Designing a minibinder against a pyridoxamine 5'-phosphate oxidase family protein

A site built from β-strands, helices and loops poses a mixed chemical problem: a binder must satisfy backbone hydrogen bonds, cover nonpolar side chains and accommodate nearby charges, all at once. Here the site belonged to a pyridoxamine 5'-phosphate oxidase family protein from Bacillota, possibly a single domain of it. All structures and all changes in binding came from computation, not experiment.

Target sequence: MNTHEILKVLQEDIHTVIIATTDQKGYPYTCAIDMMLLEDESLYFLTARGKAFYNRLMKQSHIALTGLKGEDTMSSVAISLQGTVKNIGHERLDEIFEKILI

Starting binder sequence: EIFLKIINNFSMFPIKAKKGGEEEEVEEEVVVEVVEEEEEEEEVLSSEELSKLLTKAISYLEKYLKKGGEKDDNARKMLQRLRLLSRIFRRQDQ

Structure prediction before any mutation:
């Protein structure tokens, strides 16, 4: 599968992925995060600004993620990737809501 | 007012996937540091404060839509958005 098809599977089929972040000491953390939108080869998610997850992203923007599709080890598919995130604030939220809550 | 306060406490993040062998580590240049953080003067609510506001706003809109008898599309859309944000917020408490 090409990159676009992989991203599409993560957003449309799996939707909820596990994102790994690290704190400044290098300790890893994981969170279940919904892939809300795929646009221009980027997956988009939301988070609340008062959460530790948000603070970790602002201090260190490199992440890994894993999506798992399937109910058991014999039939499951796992997709893993690394990437970076960028905080673009809340100004585009109305636009995103119109795209995903139709 | 309450809706805007809630919205201001969520942030959107694009993920740019690293392709094999591409120079994504170079993007950790000093340039990224402060520019995107200058809007941090906005009120940041604690998780408990945001949870209470979400619950309050959803409850108000649910009551409003039941009692009004009037079809208020903006209120229905707002409730739908608040419910999505509440689901996102509660899921990230792991």
């Amino acid at each position: 599968m090409n990159t676009h098809e992989i991203l599409k599977v993560l957003q449309e089929d799996i939707h909820t992925v596990i994102i790994a972040t690290t704190d400044q000491k290098g300790y890893p953390y994981t969170c279940a995060i919904d892939m809300m939108l795929l646009e221009d080869e980027s997956l988009y998610f939301l988070t609340a600004r008062g959460k530790a997850f948000y603070n970790r992203l602002m201090k260190q923007s490199h992440i890994a993620l894993t999506g798992l599709k399937g109910e058991d080890t014999m039939s499951s598919v796992a997709i893993s990737l690394q990437g970076t995130v960028k905080n673009i604030g809340h100004e585009r939220l109305d636009e995103i809501f119109e795209k995903i809550l139709i | 007012e309450i809706f805007l306060k809630i919205i201001n406490n969520f942030s959107m993040f694009p993920i740019k996937a690293k392709k094999g062998g591409e120079e994504e580590e170079v993007e950790e240049e000093v340039v990224v540091e402060v520019v995107e953080e200058e809007e941090e003067e906005e009120e940041v609510l604690s998780s408990e404060e945001l949870s209470k506001l979400l619950t309050k706003a959803i409850s108000y809109l649910e009551k409003y839509l039941k009692k009004g008898g009037e079809k208020d599309d903006n209120a229905r859309k707002m409730l739908q958005r608040l419910r999505l944000l509440s689901r996102i917020f509660r899921r990230q408490d792991q």

The 94-residue binder met the target mainly through its first helix, its first strand, its third helix and the tail beyond. Each step mutated the incumbent, the best design up to that point, and was judged against it.

Step 1. L45D/Q92M was predicted to diminish binding severely. No reliable pose emerged. Binder Leu45, in a loop, had only grazed target Gly50, whereas Gln92 in the tail had packed against target Ile33, Thr47 and Lys51 and hydrogen-bonded to Thr47 and the Leu46 backbone. Methionine cannot replace an amide's hydrogen bonds, a plausible cause, although the new aspartate may have contributed.

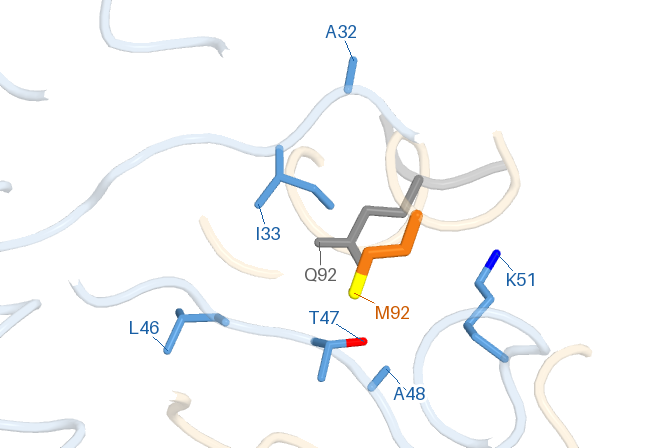
Q92M near target Leu46, Thr47 and Lys51, with the old side chain gray, the new one orange and target residues blue. Each close-up shows one of several predicted models, with close polar atoms joined by dashes; the discussion ignores those that don't recur across predictions.

Step 2. S11W/E36Q was expected to reduce affinity sharply. Ser11, on the binder strand, had paired its backbone with target Thr47, hydrogen-bonded to Asn87 and packed against Gly89; the binder's loop residue Glu36 had no lasting contact. The variant could not be placed with confidence. A bulky indole may not have fitted where serine sat, but the mutations were not separated.

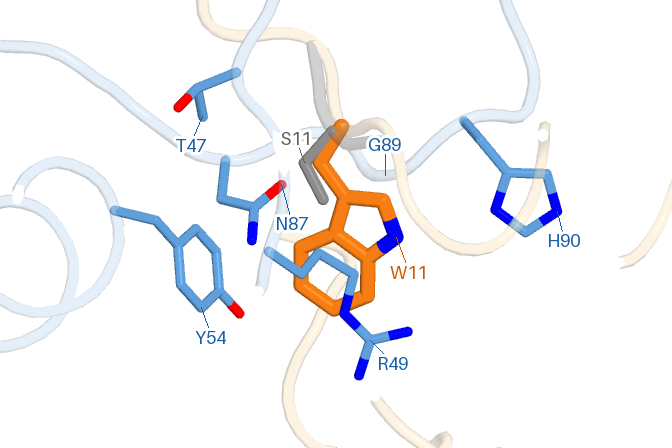
S11W with target Thr47, Asn87 and Gly89.

Step 3. N9E/E28Y was predicted to impair binding. Asn9, ending the binder's first helix, had made a backbone hydrogen bond with target Arg49, while binder Glu28 lay in a loop without steady contact. The variant's pose was uncertain, and the old contacts offered no clear explanation, since glutamate could in principle make the same bond.

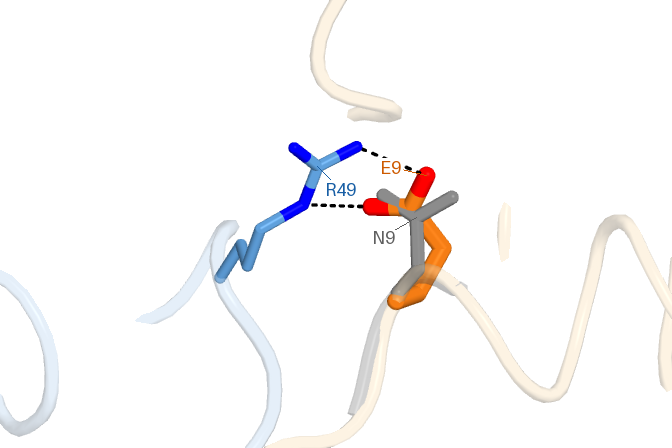
N9E beside target Arg49.

Step 4. Q94R was predicted to be tolerated, with essentially no change. The binder's terminal glutamine had no stable partner, and arginine merely brushed target Lys51 and Ala52. The longer, charged side chain apparently found little to do, and the incumbent stood.

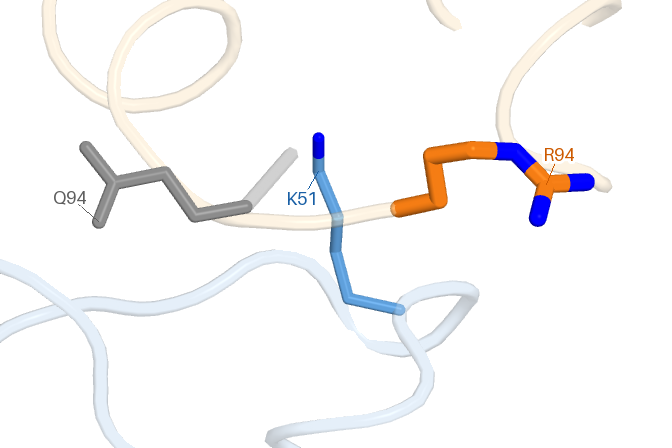
Q94R near target Lys51, with the old binder superposed on the new pose.

Step 5. M12V/P14R was predicted to improve binding. Both positions lay on the binder strand. Val12 kept methionine's backbone bonds to target Ile88 and Gly89 and its packing against Tyr44, Leu46, Ile88, Leu93 and Ile96, losing only Arg92. Arg14 kept the backbone bond to target Lys86 and packed against Ser42 and Tyr44, whereas proline had packed against Tyr44, Lys86 and Ile88. Valine favors β-structure, and replacing proline restores a backbone NH, so a more regular strand may have outweighed the like charges of Arg14 and Lys86. The pair entered the incumbent together.

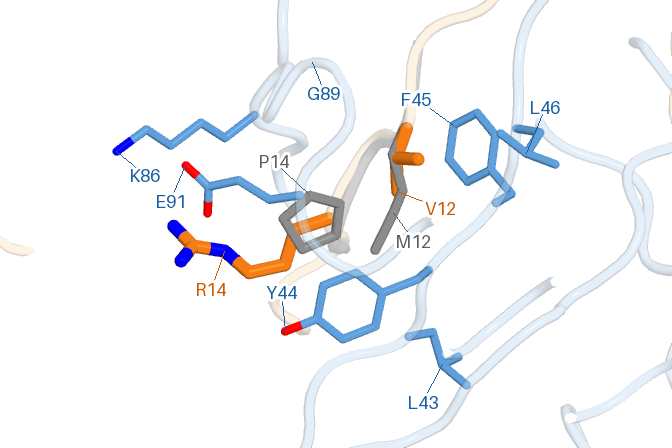
M12V/P14R among target Tyr44, Leu46, Lys86 and Gly89.

Step 6. F3I/Q80V left the expected affinity about the same. In the binder's first helix, Ile3 lost phenylalanine's slight contact with target Phe97. In its third, Val80 added target Ile100 to glutamine's contact with Leu101. Binder Ile7 and Leu84 also lost packing against Phe97, so gains and losses may have cancelled. Neither mutation was kept.

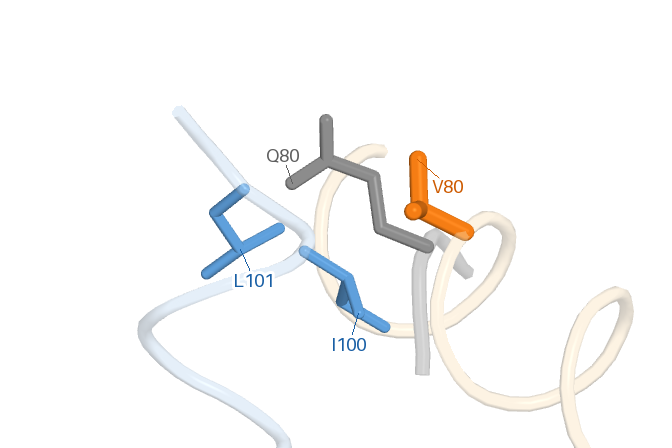
Q80V with target Ile100 and Leu101.

Step 7. F13M/R91L was predicted to boost binding. On the binder strand, Met13 retained backbone pairing with target Phe45 and packing against Phe45, Thr47, Tyr54, Met58, Val85 and Asn87, but lost Leu57 and Lys86. Its flexible chain may have suited this largely nonpolar pocket. In the third helix, Leu91 packed against target Ala32, giving up arginine's hydrogen bond to Thr16 and salt bridge to Asp34. Binder Arg87 now bonded to Thr16, perhaps compensating. Both mutations were carried forward, their separate contributions unknown.

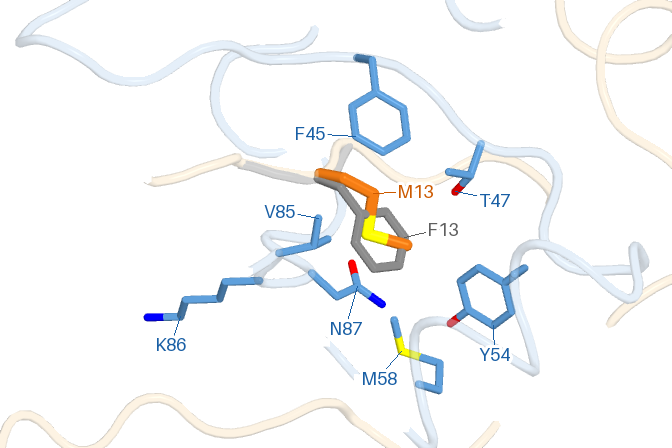
F13M among target Phe45, Thr47, Tyr54, Met58 and Val85.

Step 8. V32S/E36D was predicted to be neutral. Neither binder loop position held a steady contact before or after, which probably explained the indifference, although binder Ala17 lost its packing against target Leu81. The incumbent was unchanged.

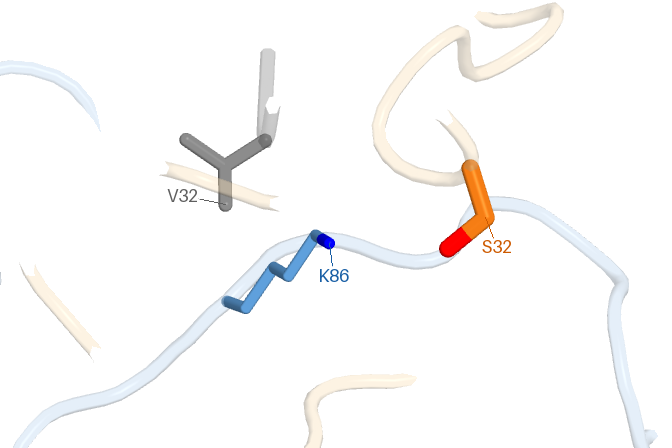
V32S and target Lys86, with the old binder superposed on the new pose.

Step 9. S11A/F89H was predicted to be damaging. Binder Ala11 preserved the backbone bonds to target Thr47 and added packing against Arg49. In the third helix, His89 kept the backbone bond to target Lys51 but exchanged phenylalanine's packing on that residue for another hydrogen bond. Binder Leu91 also lost contact with target Ala32. A nonpolar ring may have suited the lysine's hydrocarbon stem better, though loss of the serine hydroxyl could also have mattered.

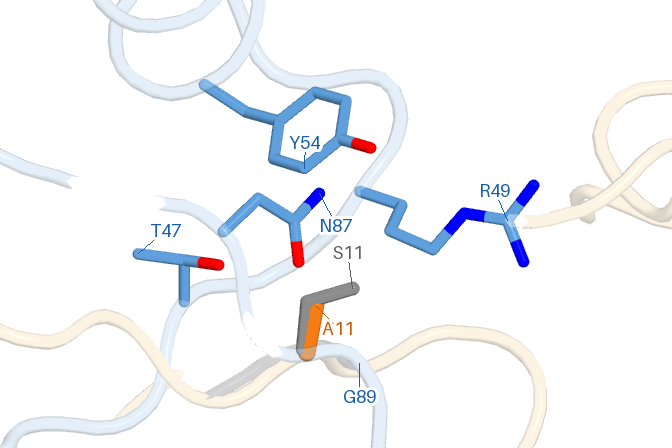
S11A with target Thr47, Arg49 and Asn87.

Step 10. For V12Q/K18L, the prediction was a large loss of binding. No dependable pose remained. Binder Val12 had nestled among target Tyr44, Leu46, Ile88, Leu93 and Ile96, and Lys18, just past the strand, had packed and backbone-paired with target Gln82. Placing a polar amide in the hydrophobic cluster was the likelier liability, although Leu18 was not tested alone.

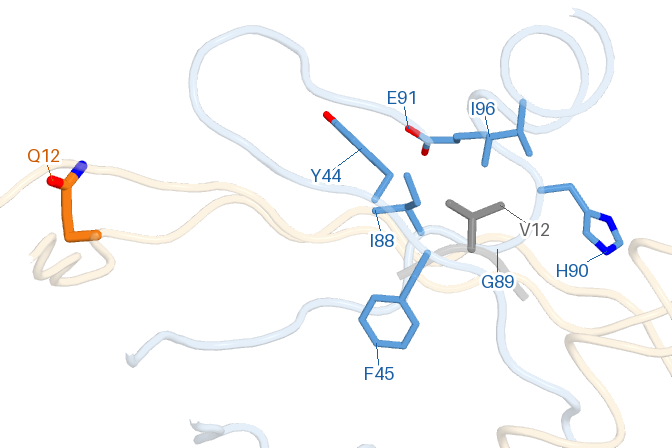
V12Q near target Tyr44, Ile88 and Ile96, with the variant superposed on the earlier design's pose.

Step 11. R87Q/Q94H was expected to reduce affinity. Arg87, in the binder's third helix, had hydrogen-bonded to target Thr16 and formed a salt bridge with Asp34; glutamine scarcely reached Asp34. At the terminus, His94 lost the backbone bond to target Ala52 and only skimmed that region. Either loss could have counted, but with Arg91 already gone, the charge at 87 may have been hard to spare.

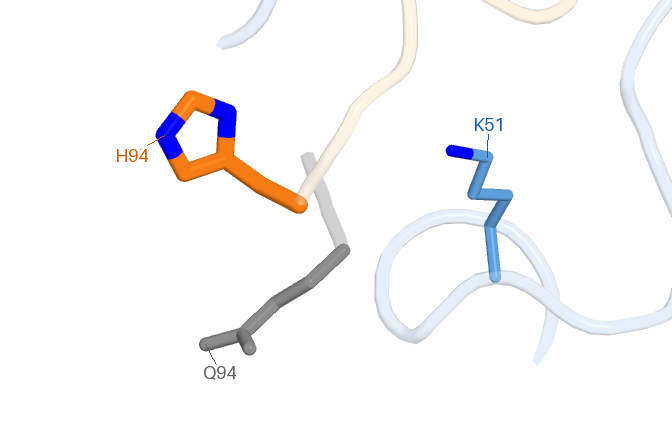
Q94H near target Lys51.

Step 12. R14P/E70P was predicted to diminish binding. Restoring proline to the binder strand recovered packing against target Lys86 and Ile88, gave up Ser42 and removed the like-charge pairing. Binder position 70, in a loop, made no steady contact in either form. The outcome was consistent with proline being a poor strand residue, though Pro70 might have disturbed the binder's own fold.

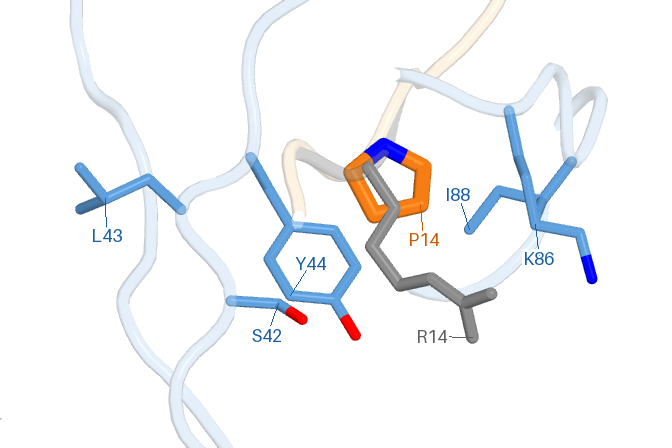
R14P with target Ser42, Tyr44, Lys86 and Ile88.

Step 13. Q94N was predicted to be advantageous. The shorter amide hydrogen-bonded to target Lys51, replacing glutamine's backbone bond to Ala52. Neighboring binder Asp93 gained backbone pairing with target Ala52 and Phe53, suggesting that the tail had settled into a better register. This single mutation gave the new incumbent.

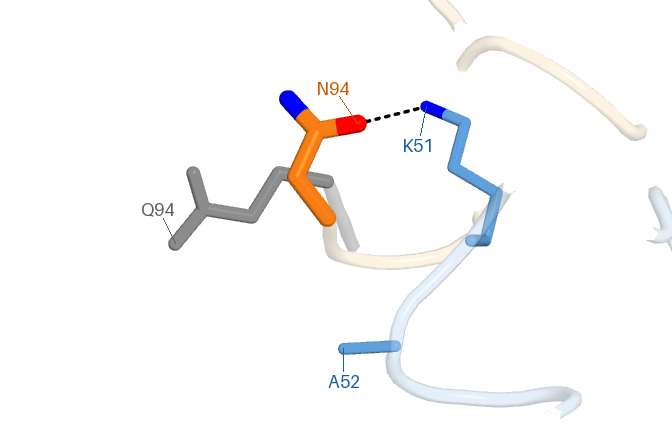
Q94N with target Lys51 and Ala52.

Step 14. Q80D made no appreciable difference to predicted binding. Gln80, in the binder's third helix, had packed against target Ile102, whereas aspartate made only glancing contact with Ile100. This packing therefore seemed to contribute little, and the incumbent remained.

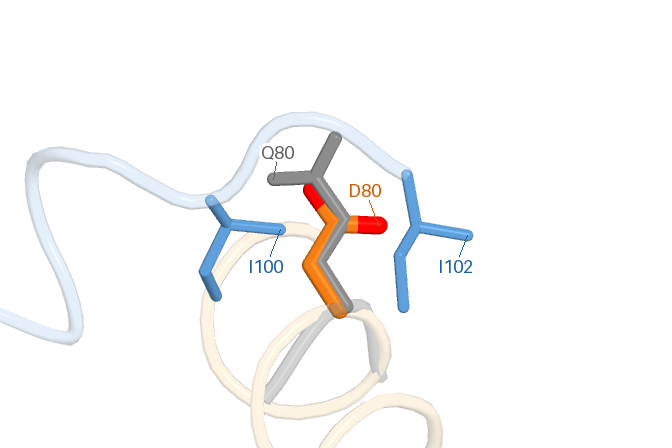
Q80D near target Ile100 and Ile102.

Step 15. K16R/E39L was predicted to be tolerated, without gain. On the binder strand, Arg16 kept backbone pairing with target Thr84 and added a hydrogen bond to Ser42. Binder Leu39 made a backbone bond to target Arg49 from a previously unengaged loop position. The new bonds, perhaps too exposed to matter, did not displace the incumbent.

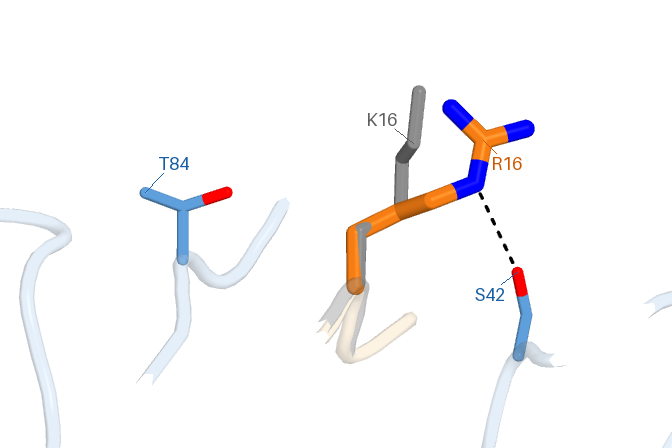
K16R with target Ser42 and Thr84.

Step 16. With K16R/E36D, expected affinity was essentially unchanged. This time binder Arg16 showed only the backbone bond to target Thr84, and binder position 36 still lacked a partner. The bond to target Ser42 thus appeared unreliable, and neither mutation was adopted.

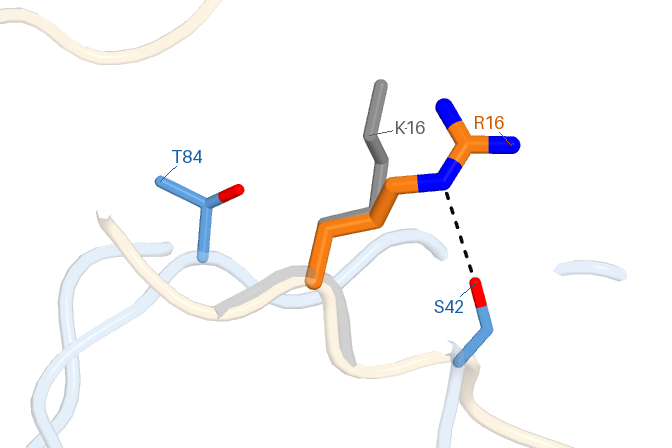
K16R, from this step's variant, near target Ser42 and Thr84.

Step 17. R14Y was predicted to impair binding. Tyrosine kept the backbone bond to target Lys86, removed the like-charge pairing and extended packing from Ser42 and Tyr44 to Lys86 and Ile88. However, binder Val12 lost contact with target Tyr44, and binder Ile7 with Leu93 and Phe97. The ring may have gained its local contacts at the expense of hydrophobic packing elsewhere.

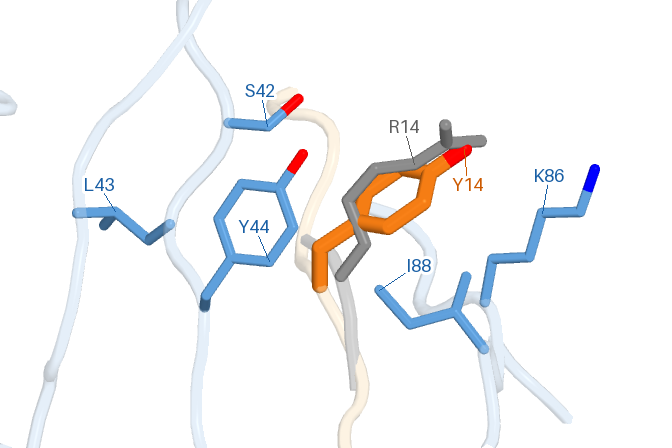
R14Y among target Ser42, Tyr44, Lys86 and Ile88.

Step 18. N8D/E39L was predicted neither to boost nor to diminish binding. In the binder's first helix, Asp8 kept asparagine's backbone bond to target Arg49 but formed no salt bridge, so the added charge apparently went unused. Binder Leu39 made no steady contact this time. The incumbent held.

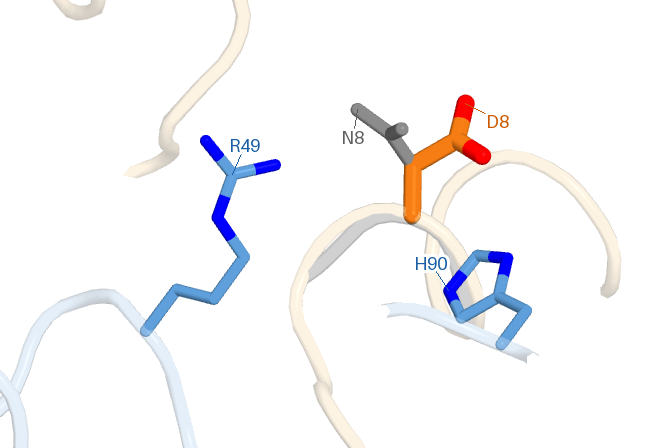
N8D near target Arg49 and His90.

Step 19. V31E was expected to leave affinity much as it was. This binder loop position had no steady target contact as either valine or glutamate, so the charge presumably had little influence on the interface. It was not retained.

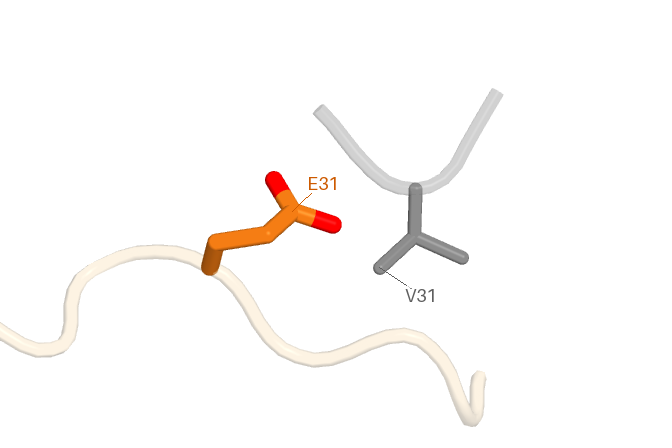
V31E, with the old binder superposed on the new pose and no target residue close enough to draw.

The best design was the incumbent from step 13, carrying M12V/F13M/P14R/R91L/Q94N. It was predicted to bind far better than the starting design, with a confidently modelled interface.

Final binder sequence: EIFLKIINNFSVMRIKAKKGGEEEEVEEEVVVEVVEEEEEEEEVLSSEELSKLLTKAISYLEKYLKKGGEKDDNARKMLQRLRLLSRIFRLQDN

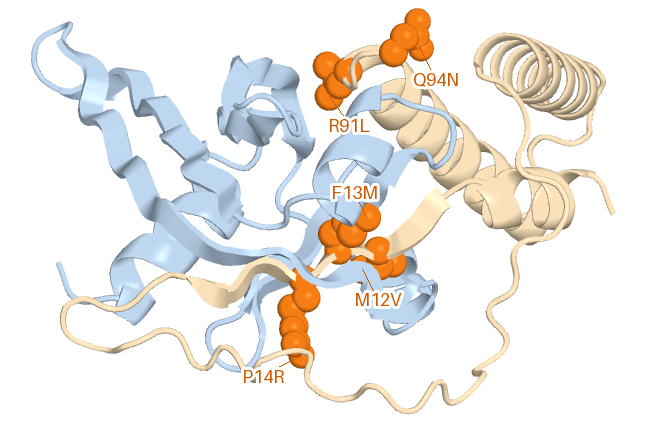
The final complex, with the target pale blue, the binder pale orange and side chains that differ from the start as orange spheres.

The predictions favored a binder strand, residues 11 to 16, paired by its backbone with target Leu43, Phe45 and Thr47 on one side and Thr84, Lys86, Ile88 and Gly89 on the other. Along it, the preferred combination was a small serine at 11, hydrophobic valine at 12 against target Leu46, Leu93 and Ile96, flexible methionine at 13 against Phe45, Tyr54 and Met58, and arginine at 14. Nonpolar binder Ile7, Leu84 and Leu85 covered target Phe97.

Toward the binder's C-terminus, the predictions favored positive Arg87 opposite target Asp34, nonpolar Phe89 and Leu91 against Lys51 and Ala32, and a polar tail: Gln92 bonding to the target backbone, Asp93 forming a salt bridge with Arg56, and a short amide at 94 reaching Lys51.

They disfavored tyrosine at binder position 14 and, less certainly because these came in paired mutations, bulk at 11, polarity at 12 or 89, proline at 14, and loss of the charge at 87 or the amide at 92. Mutating unengaged loops offered no predicted gain, and extra contacts were of doubtful value when hydrophobic packing was lost elsewhere.